Q: The target is a DNA-binding protein from Streptomyces: MTNSDASAHVGVTEIGEMLGVSRQRANVLVARRDFPPFLARTKAGRVWERAVVEEWEKGWDRTNVGGRPPRSAPQQ

The starting binder is a nanobody: QLQLVESGGGLVQAGGSLRLSCTASGSVDNMGWFRQGPGKEREFVAYISRSGGRTYYADSVKGRFTISRDNAKNTLYLQMNSLKSEDTAVYYCAARVEFSPDGQVWGKGTRVTVSS

A model of the two together, with the target as the first chain:
Amino acid sequence: MTNSDASAHVGVTEIGEMLGVSRQRANVLVARRDFPPFLARTKAGRVWERAVVEEWEKGWDRTNVGGRPPRSAPQQ
Amino acid sequence: QLQLVESGGGLVQAGGSLRLSCTASGSVDNMGWFRQGPGKEREFVAYISRSGGRTYYADSVKGRFTISRDNAKNTLYLQMNSLKSEDTAVYYCAARVEFSPDGQVWGKGTRVTVSS
Repeated sequence: MTNSDASAHVGVTEIGEMLGVSRQRANVLVARRDFPPFLARTKAGRVWERAVVEEWEKGWDRTNVGGRPPRSAPQQ
Repeated sequence: QLQLVESGGGLVQAGGSLRLSCTASGSVDNMGWFRQGPGKEREFVAYISRSGGRTYYADSVKGRFTISRDNAKNTLYLQMNSLKSEDTAVYYCAARVEFSPDGQVWGKGTRVTVSS
């Protein structure tokens, strides 16, 4: 039984789901200089506050990363 | 190696004010404040973008704390007003950086104690 925790904390996999991109793409985004600082490192990896990532997303230009939309994102 | 050094912590009466500083030894990107109170897990306090144009605050500090930065001095600030006993914590500065294993570095923290 897998239970997705929609808690205040999100890792890279959950960030990918939130943003509609692959995990590999999410890894690139979280490494960017304009991405918010992470809260902590757990056994499952780095975690961020969900609300902080949501706020970052409002300013994220999906075309700014090399001029192409992510493959897993809806077509613009 | 990039380092962050916090300062400005201390003992303050409830209702009082305190200003924290965090100076980076080199260029940094987005920065933030986190804190860990006695017996608690570390929690987010505030975040500011590299340009200073975007800020975000935890609900528990909105209206009382103001984050700002002076990029000419590589310094991050946290103005804390209307302090409460629950604000007692070690405050940590964090910054996004280009050449770090996690793309982030942490300060060692500065202690804030709010007495009633």

Where do they meet?

A: Mainly along a target loop from Arg33 to Arg41, with charged ends and a hydrophobic middle. The binder's Asp29 and Glu98 form salt bridges with target Arg33, its Phe34 and Trp106 cover target Phe38 and Leu39, and its Tyr56 rests on a nearby helix. Numbering is sequential along each chain, with no antibody scheme. All structures and binding changes here are computed predictions, not lab measurements.

Q: I'm tempted to drop the first trial, Y47V with A94F. Would I miss a better binder?

A: No, predicted binding declines sharply. Binder Tyr47 lies against target Pro36 and Pro37, while Ala94 just grazes Pro37. The variant has no reliable pose. Removing one ring and adding another may spoil the fit around the prolines.

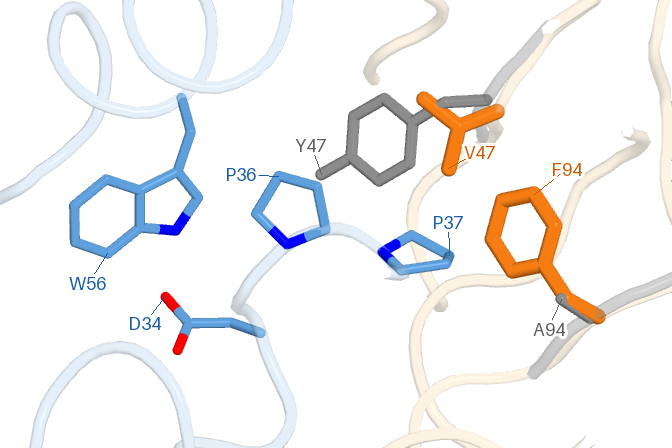
Y47V and A94F overlaid on the earlier pose near target Pro36 and Pro37, with old side chains gray, new ones orange and target residues blue. These views use one predicted model apiece and draw its polar contacts as dashes; the discussion ignores those that don't recur across predictions.

Q: Would R54N with Q104W make a stronger or a weaker candidate?

A: Much weaker, the prediction suggests. Binder Gln104 sits against target Pro37 and Phe38 and hydrogen-bonds to the Phe38 backbone, whereas Arg54 only brushes the helix. The variant cannot be placed with confidence, perhaps because a bulky indole substitutes poorly for glutamine's amide.

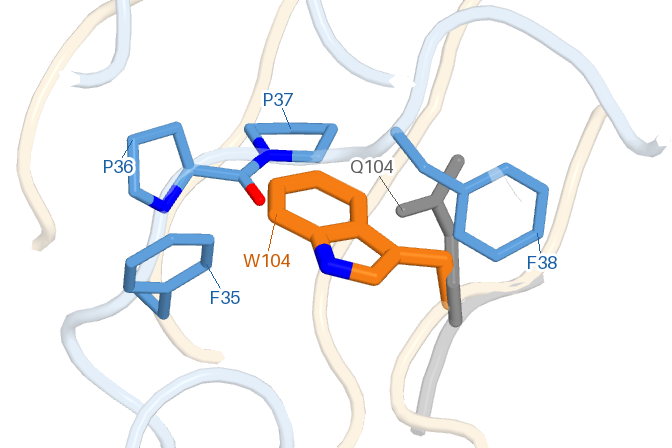
Q104W overlaid on the earlier pose, beside target Pro37 and Phe38.

Q: Does N30D with R54T strengthen the binder's hold?

A: No, modelled binding gets far weaker, with no dependable pose. Binder Asn30 hydrogen-bonds to the backbone of target Asp34. Aspartate cannot donate such a bond and would put one negative charge beside another, a plausible cause, though R54T may contribute.

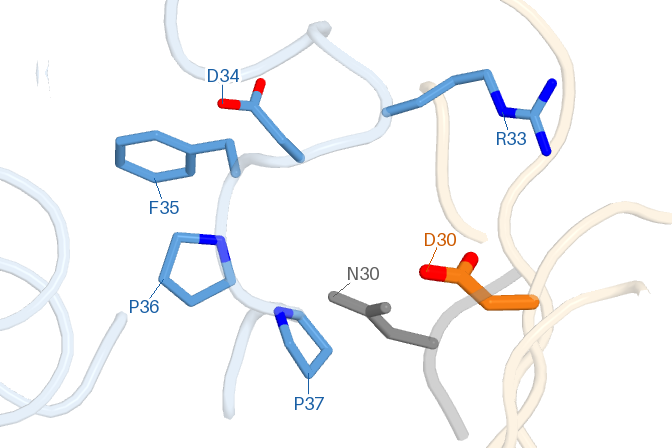
N30D beside target Arg33, Asp34 and Phe35.

Q: Would skipping R50E with R54S cost me an improvement?

A: No, it is predicted to bind about the same, so the starting design remains the incumbent, the best so far. Binder Arg50 sits near the like charge of target Arg33, and Arg54 skims Glu55 and Gly59. Neither replacement keeps a steady contact. Removing that repulsion brings no net gain here, even with binder Tyr47 now reaching target Val52.

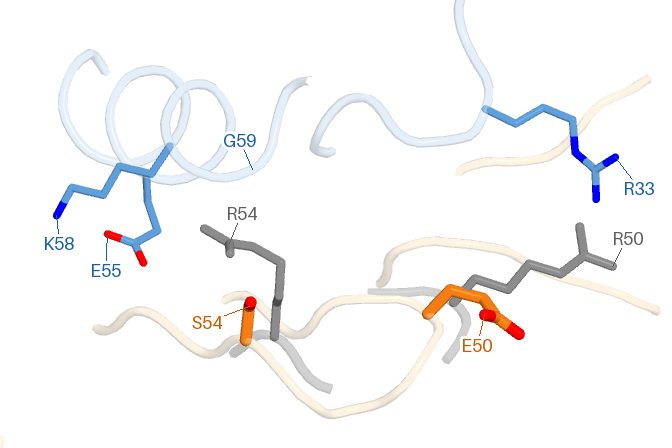
R50E and R54S with target Arg33, Glu55, Lys58 and Gly59.

Q: Is the D29W variant a stronger or a weaker candidate?

A: Stronger in the prediction, and it becomes the incumbent. Binder position 29 gives up its salt bridge to target Arg33 but still lies against that residue. The binder's Arg96 and Glu98 also settle against Arg33, its Arg50 is no longer close to that charge, and its Tyr47 gains target Val52. A broad aromatic ring suits arginine's flat guanidinium group, which may outweigh the lost charge pair.

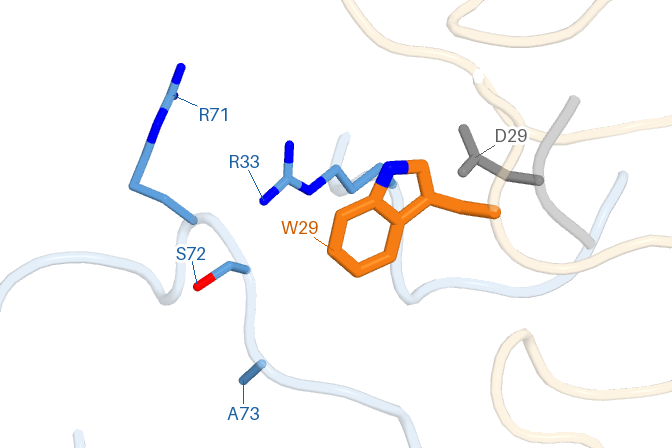
D29W with target Arg33, Arg71, Ser72 and Ala73.

Q: Does W29D with R54I tighten the new incumbent's grip?

A: No, predicted binding is far weaker. Binder Asp29 recovers its salt bridge with target Arg33. However, the incumbent's Arg54 pairs with target Glu55 and leans on Lys58, and Ile54 holds neither. The pose shifts, with binder Asn30 trading target Asp34 for Arg33, Phe35 and Pro37. Either mutation could be responsible.

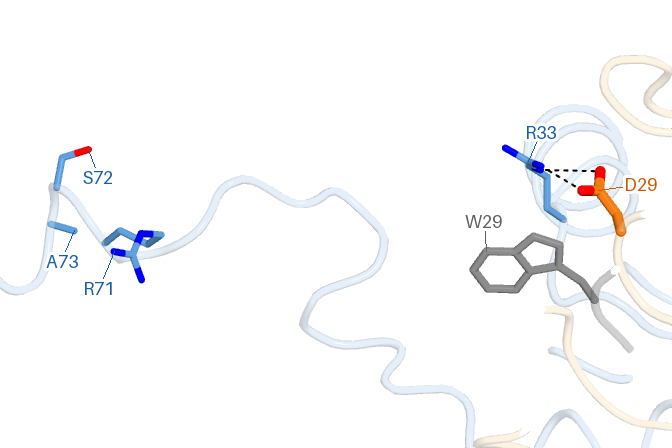
W29D with target Arg33, Arg71, Ser72 and Ala73.

Q: If I leave out R96K with E98D, do I miss a better binder?

A: Not in this trial: computed binding falls steeply. Binder Arg96 hydrogen-bonds to the target backbone at Val30, Phe35 and Pro36, and Glu98 pairs with Arg33. Both charges are preserved, yet no reliable pose emerges, which suggests that geometry matters as well as charge.

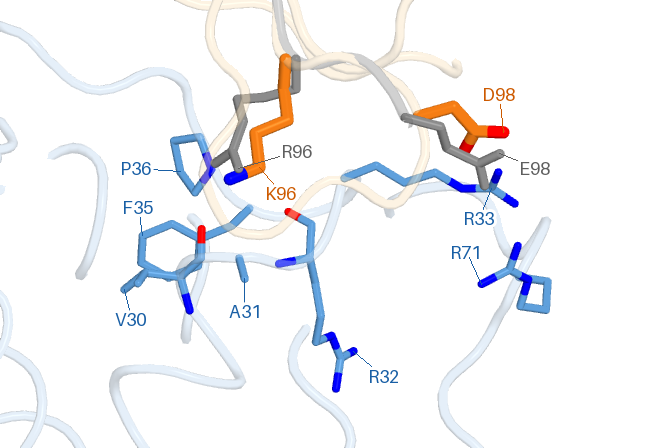
R96K and E98D overlaid on the earlier pose, near target Val30, Arg33, Phe35 and Pro36.

Q: Would S49Q with E98R be stronger or weaker?

A: Far weaker, as modelled, and without a settled pose. Binder Ser49 has no lasting target contact, but Glu98 forms a salt bridge with target Arg33. Reversing that charge probably turns attraction into repulsion, although S49Q is not separately assessed.

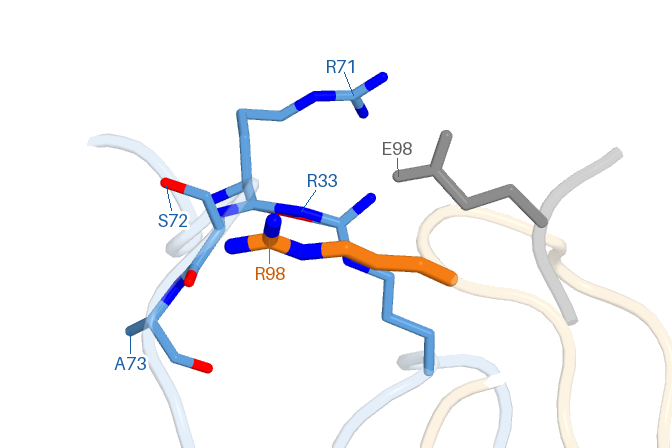
E98R overlaid on the earlier pose, near target Arg33 and Arg71.

Q: Does Y47L with A94Y strengthen binding?

A: No, it is expected to weaken greatly. Binder Tyr47 now spans target Pro36, Pro37 and Val52, while Ala94 only just reaches Pro37. The variant's placement is uncertain. As with Y47V and A94F, a ring at 94 may be too bulky, or the ring at 47 hard to replace.

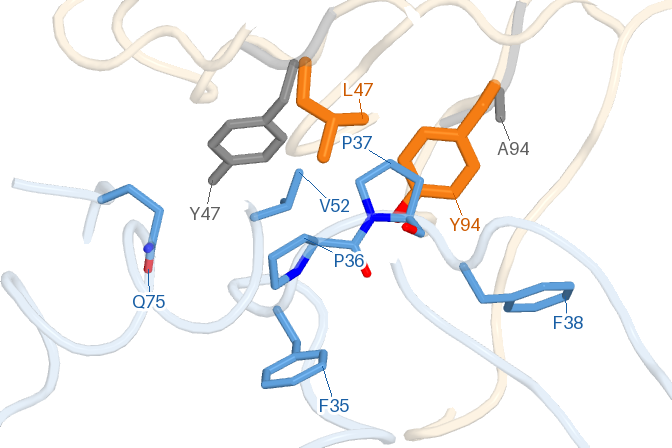
Y47L and A94Y overlaid on the earlier pose, near target Pro36, Pro37 and Val52.

Q: Would I lose a better binder by dropping R54K with R96Q?

A: No, predicted binding declines heavily, leaving no trustworthy pose. Lysine retains the charge that binder Arg54 offers target Glu55. Glutamine at 96 is shorter than arginine and neutral, so it may engage the target's backbone carbonyls less well, but the two effects cannot be separated.

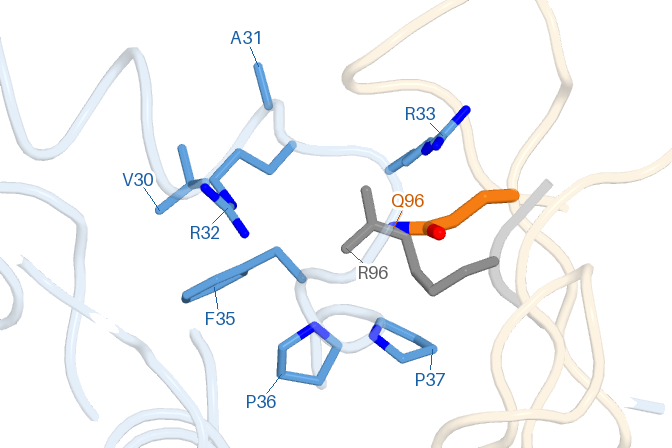
R96Q with target Val30, Arg33, Phe35 and Pro36.

Q: Is E98R with Q104F a stronger or a weaker prospect?

A: Much weaker, by prediction. No convincing pose appears, so chemistry is the only guide. Binder Arg98 would face the like charge of target Arg33, and Phe104 lacks the amide that bonds to the backbone of target Phe38.

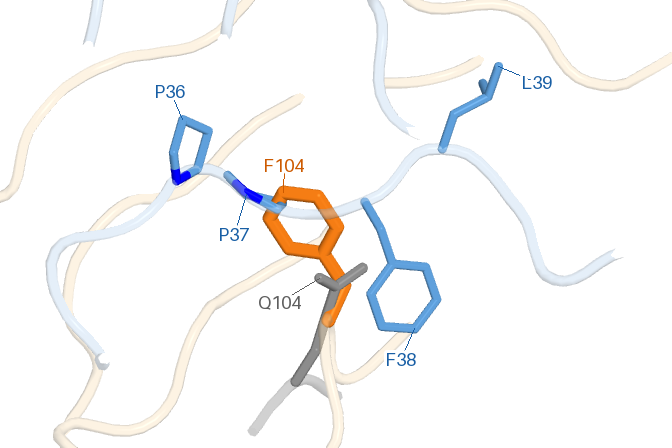
Q104F overlaid on the earlier pose, beside target Pro37, Phe38 and Leu39.

Q: Does N30T with F99Y improve the hold on the target?

A: Yes, predicted binding strengthens, and both mutations join Trp29 in the incumbent. Binder Thr30 keeps asparagine's contacts with target Asp34 and adds hydrogen bonds to the Arg33 backbone, from both its side chain and its own backbone. Elsewhere, the backbone of binder Phe44 bonds to target Glu49, while Tyr47 loses Pro37. Position 99 makes no steady target contact before or after. Threonine's compact hydroxyl-bearing side chain is the more visible explanation, but Tyr99 could help indirectly.

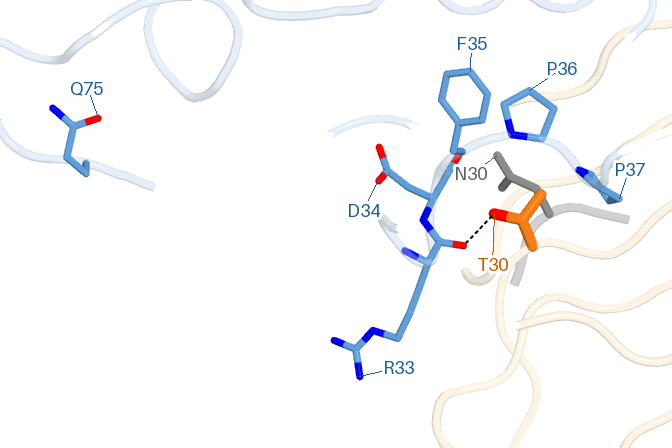
N30T beside target Arg33, Asp34 and Phe35.

Q: Suppose I set aside T30W with Q104L. Am I missing an improvement?

A: No, modelled binding drops a long way, and the variant has no clear placement. Binder Thr30 bonds to the target backbone at Arg33 and Asp34, and Gln104 does so at Phe38. Tryptophan may crowd the first spot, and leucine's side chain cannot hydrogen-bond at the second.

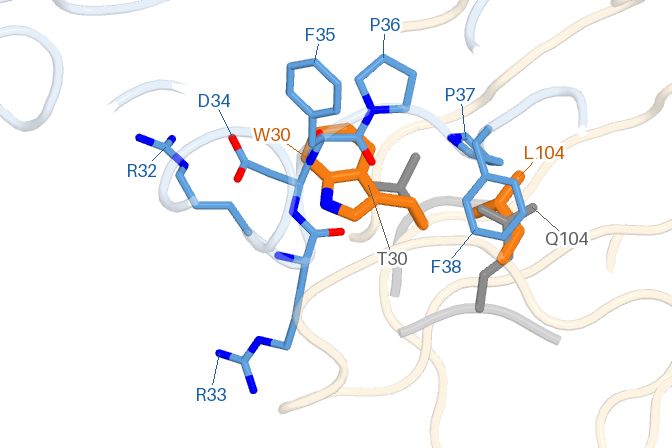
T30W and Q104L overlaid on the earlier pose, near target Arg33, Asp34, Pro37 and Phe38.

Q: Would V28T with T30D come out stronger or weaker?

A: Far weaker in the computation, with no reliable pose. Binder Val28 has no stable target contact, so suspicion falls on Asp30. As in the N30D trial, it would bring a negative charge to target Asp34 and remove a hydrogen-bond donor, though neither trial isolates it.

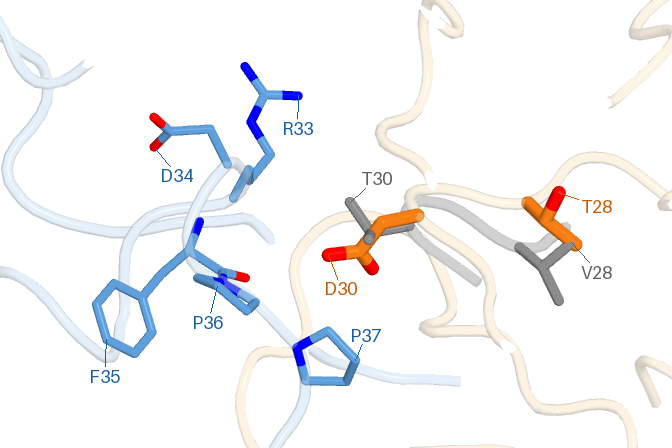
T30D and V28T near target Arg33, Asp34 and Phe35.

Q: Does E98D alone strengthen binding?

A: No, predicted binding gets much weaker. Binder Glu98 both lies against target Arg33 and pairs with its charge, and the Asp98 variant cannot be confidently positioned. Aspartate is one methylene shorter, which may make that pairing harder among the incumbent's surrounding side chains.

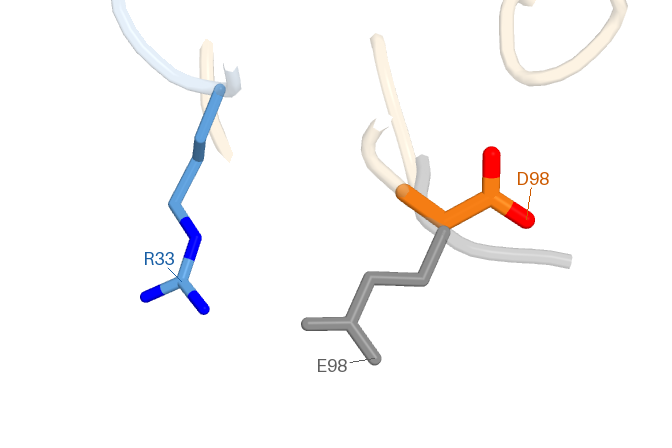
E98D with target Arg33.

Q: Would dropping T30A with Q104M mean passing over a better binder?

A: No, expected binding declines sharply. Binder Ala30 keeps the backbone-to-backbone bond with target Arg33 and still touches Asp34, but threonine's side-chain bonds are gone. Met104 still covers target Pro37 and Phe38, without glutamine's hydrogen bond. Nearby contacts rearrange too: binder Tyr47 gains target Asp34 and Pro37 but loses Val52. Surface contact alone seems not to replace the lost bonds.

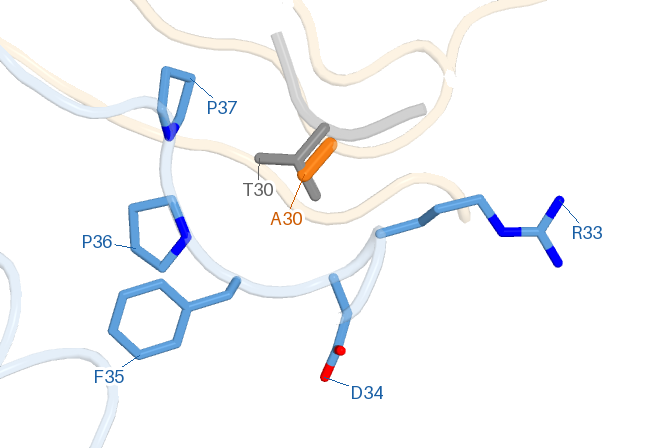
T30A beside target Arg33, Asp34 and Phe35.

Q: Is T30R with G32A a stronger or a weaker candidate?

A: Much weaker, the prediction indicates, with no well-defined pose. Arginine replaces binder Thr30's short hydrogen-bonding side chain with a long, positive one near target Arg33. Binder Gly32 lightly touches target Pro37, where even an added methyl might interfere.

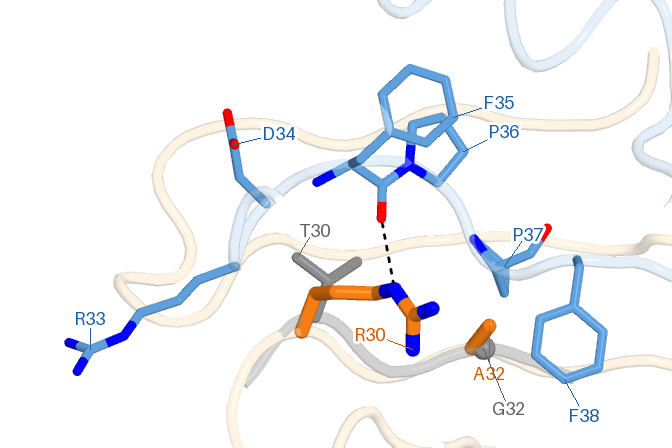
T30R and G32A near target Arg33, Asp34 and Pro37.

Q: Does R96K with E98D strengthen the hold of the present incumbent?

A: Yes, predicted binding strengthens, and both mutations are kept. Binder Arg96 bonds to the backbone of target Val30 and Phe35 and rests against the loop, but sits near the like charge of target Arg46. Lys96 keeps those bonds, adds one to the Arg32 backbone, and sheds both the packing and the Arg46 encounter. Binder Asp98 retains the salt bridge with target Arg33, without glutamate's packing.

Since E98D alone fares badly on this same incumbent, Lys96 appears to make Asp98 workable. The pair also fares badly before N30T and F99Y are present, so its benefit depends on one or both of them. The contacts do not show why.

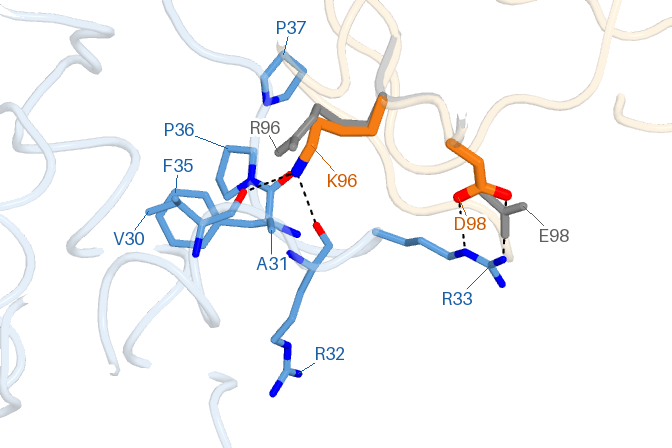
R96K and E98D with target Val30, Arg32, Arg33 and Phe35.

Q: Which design is best overall?

A: The one carrying D29W, N30T, R96K, E98D and F99Y, which has a confidently modelled interface and is predicted to bind far better than the start: QLQLVESGGGLVQAGGSLRLSCTASGSVWTMGWFRQGPGKEREFVAYISRSGGRTYYADSVKGRFTISRDNAKNTLYLQMNSLKSEDTAVYYCAAKVDYSPDGQVWGKGTRVTVSS

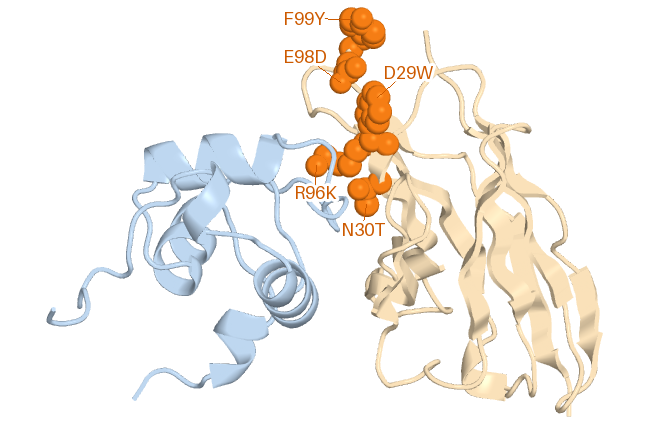
The whole final complex, with the target pale blue, the binder pale orange and side chains that differ from the start as orange spheres.

Q: What does this target want from a binder?

A: The predictions favor meeting target Arg33 with both an aromatic ring and an acid, the binder's Trp29 and Asp98. They also favor hydrogen bonds to the target's exposed backbone: from binder Thr30 to Arg33 and Asp34, from Lys96 to Val30, Arg32 and Phe35, and from Gln104 to Phe38. Lys96 and Asp98 are favored as a pair, and only in the design with Thr30 and Tyr99.

Around these, the binder's aromatic Phe34, Phe44, Tyr47, Tyr56 and Trp106 cover the target's Pro36 to Leu39 stretch and Val52, while binder Asp102 pairs with target Arg41. Of these supporting positions, only 47 is varied.

The predictions disfavor a positive charge at 98, a charged or bulky residue or alanine at 30, hydrophobic replacements for Gln104, and exchanging the ring at 47 for one at 94. Those warnings come from paired mutations, so blame on any one position is an inference. Even mutations that preserve charge are best judged alongside their neighbours.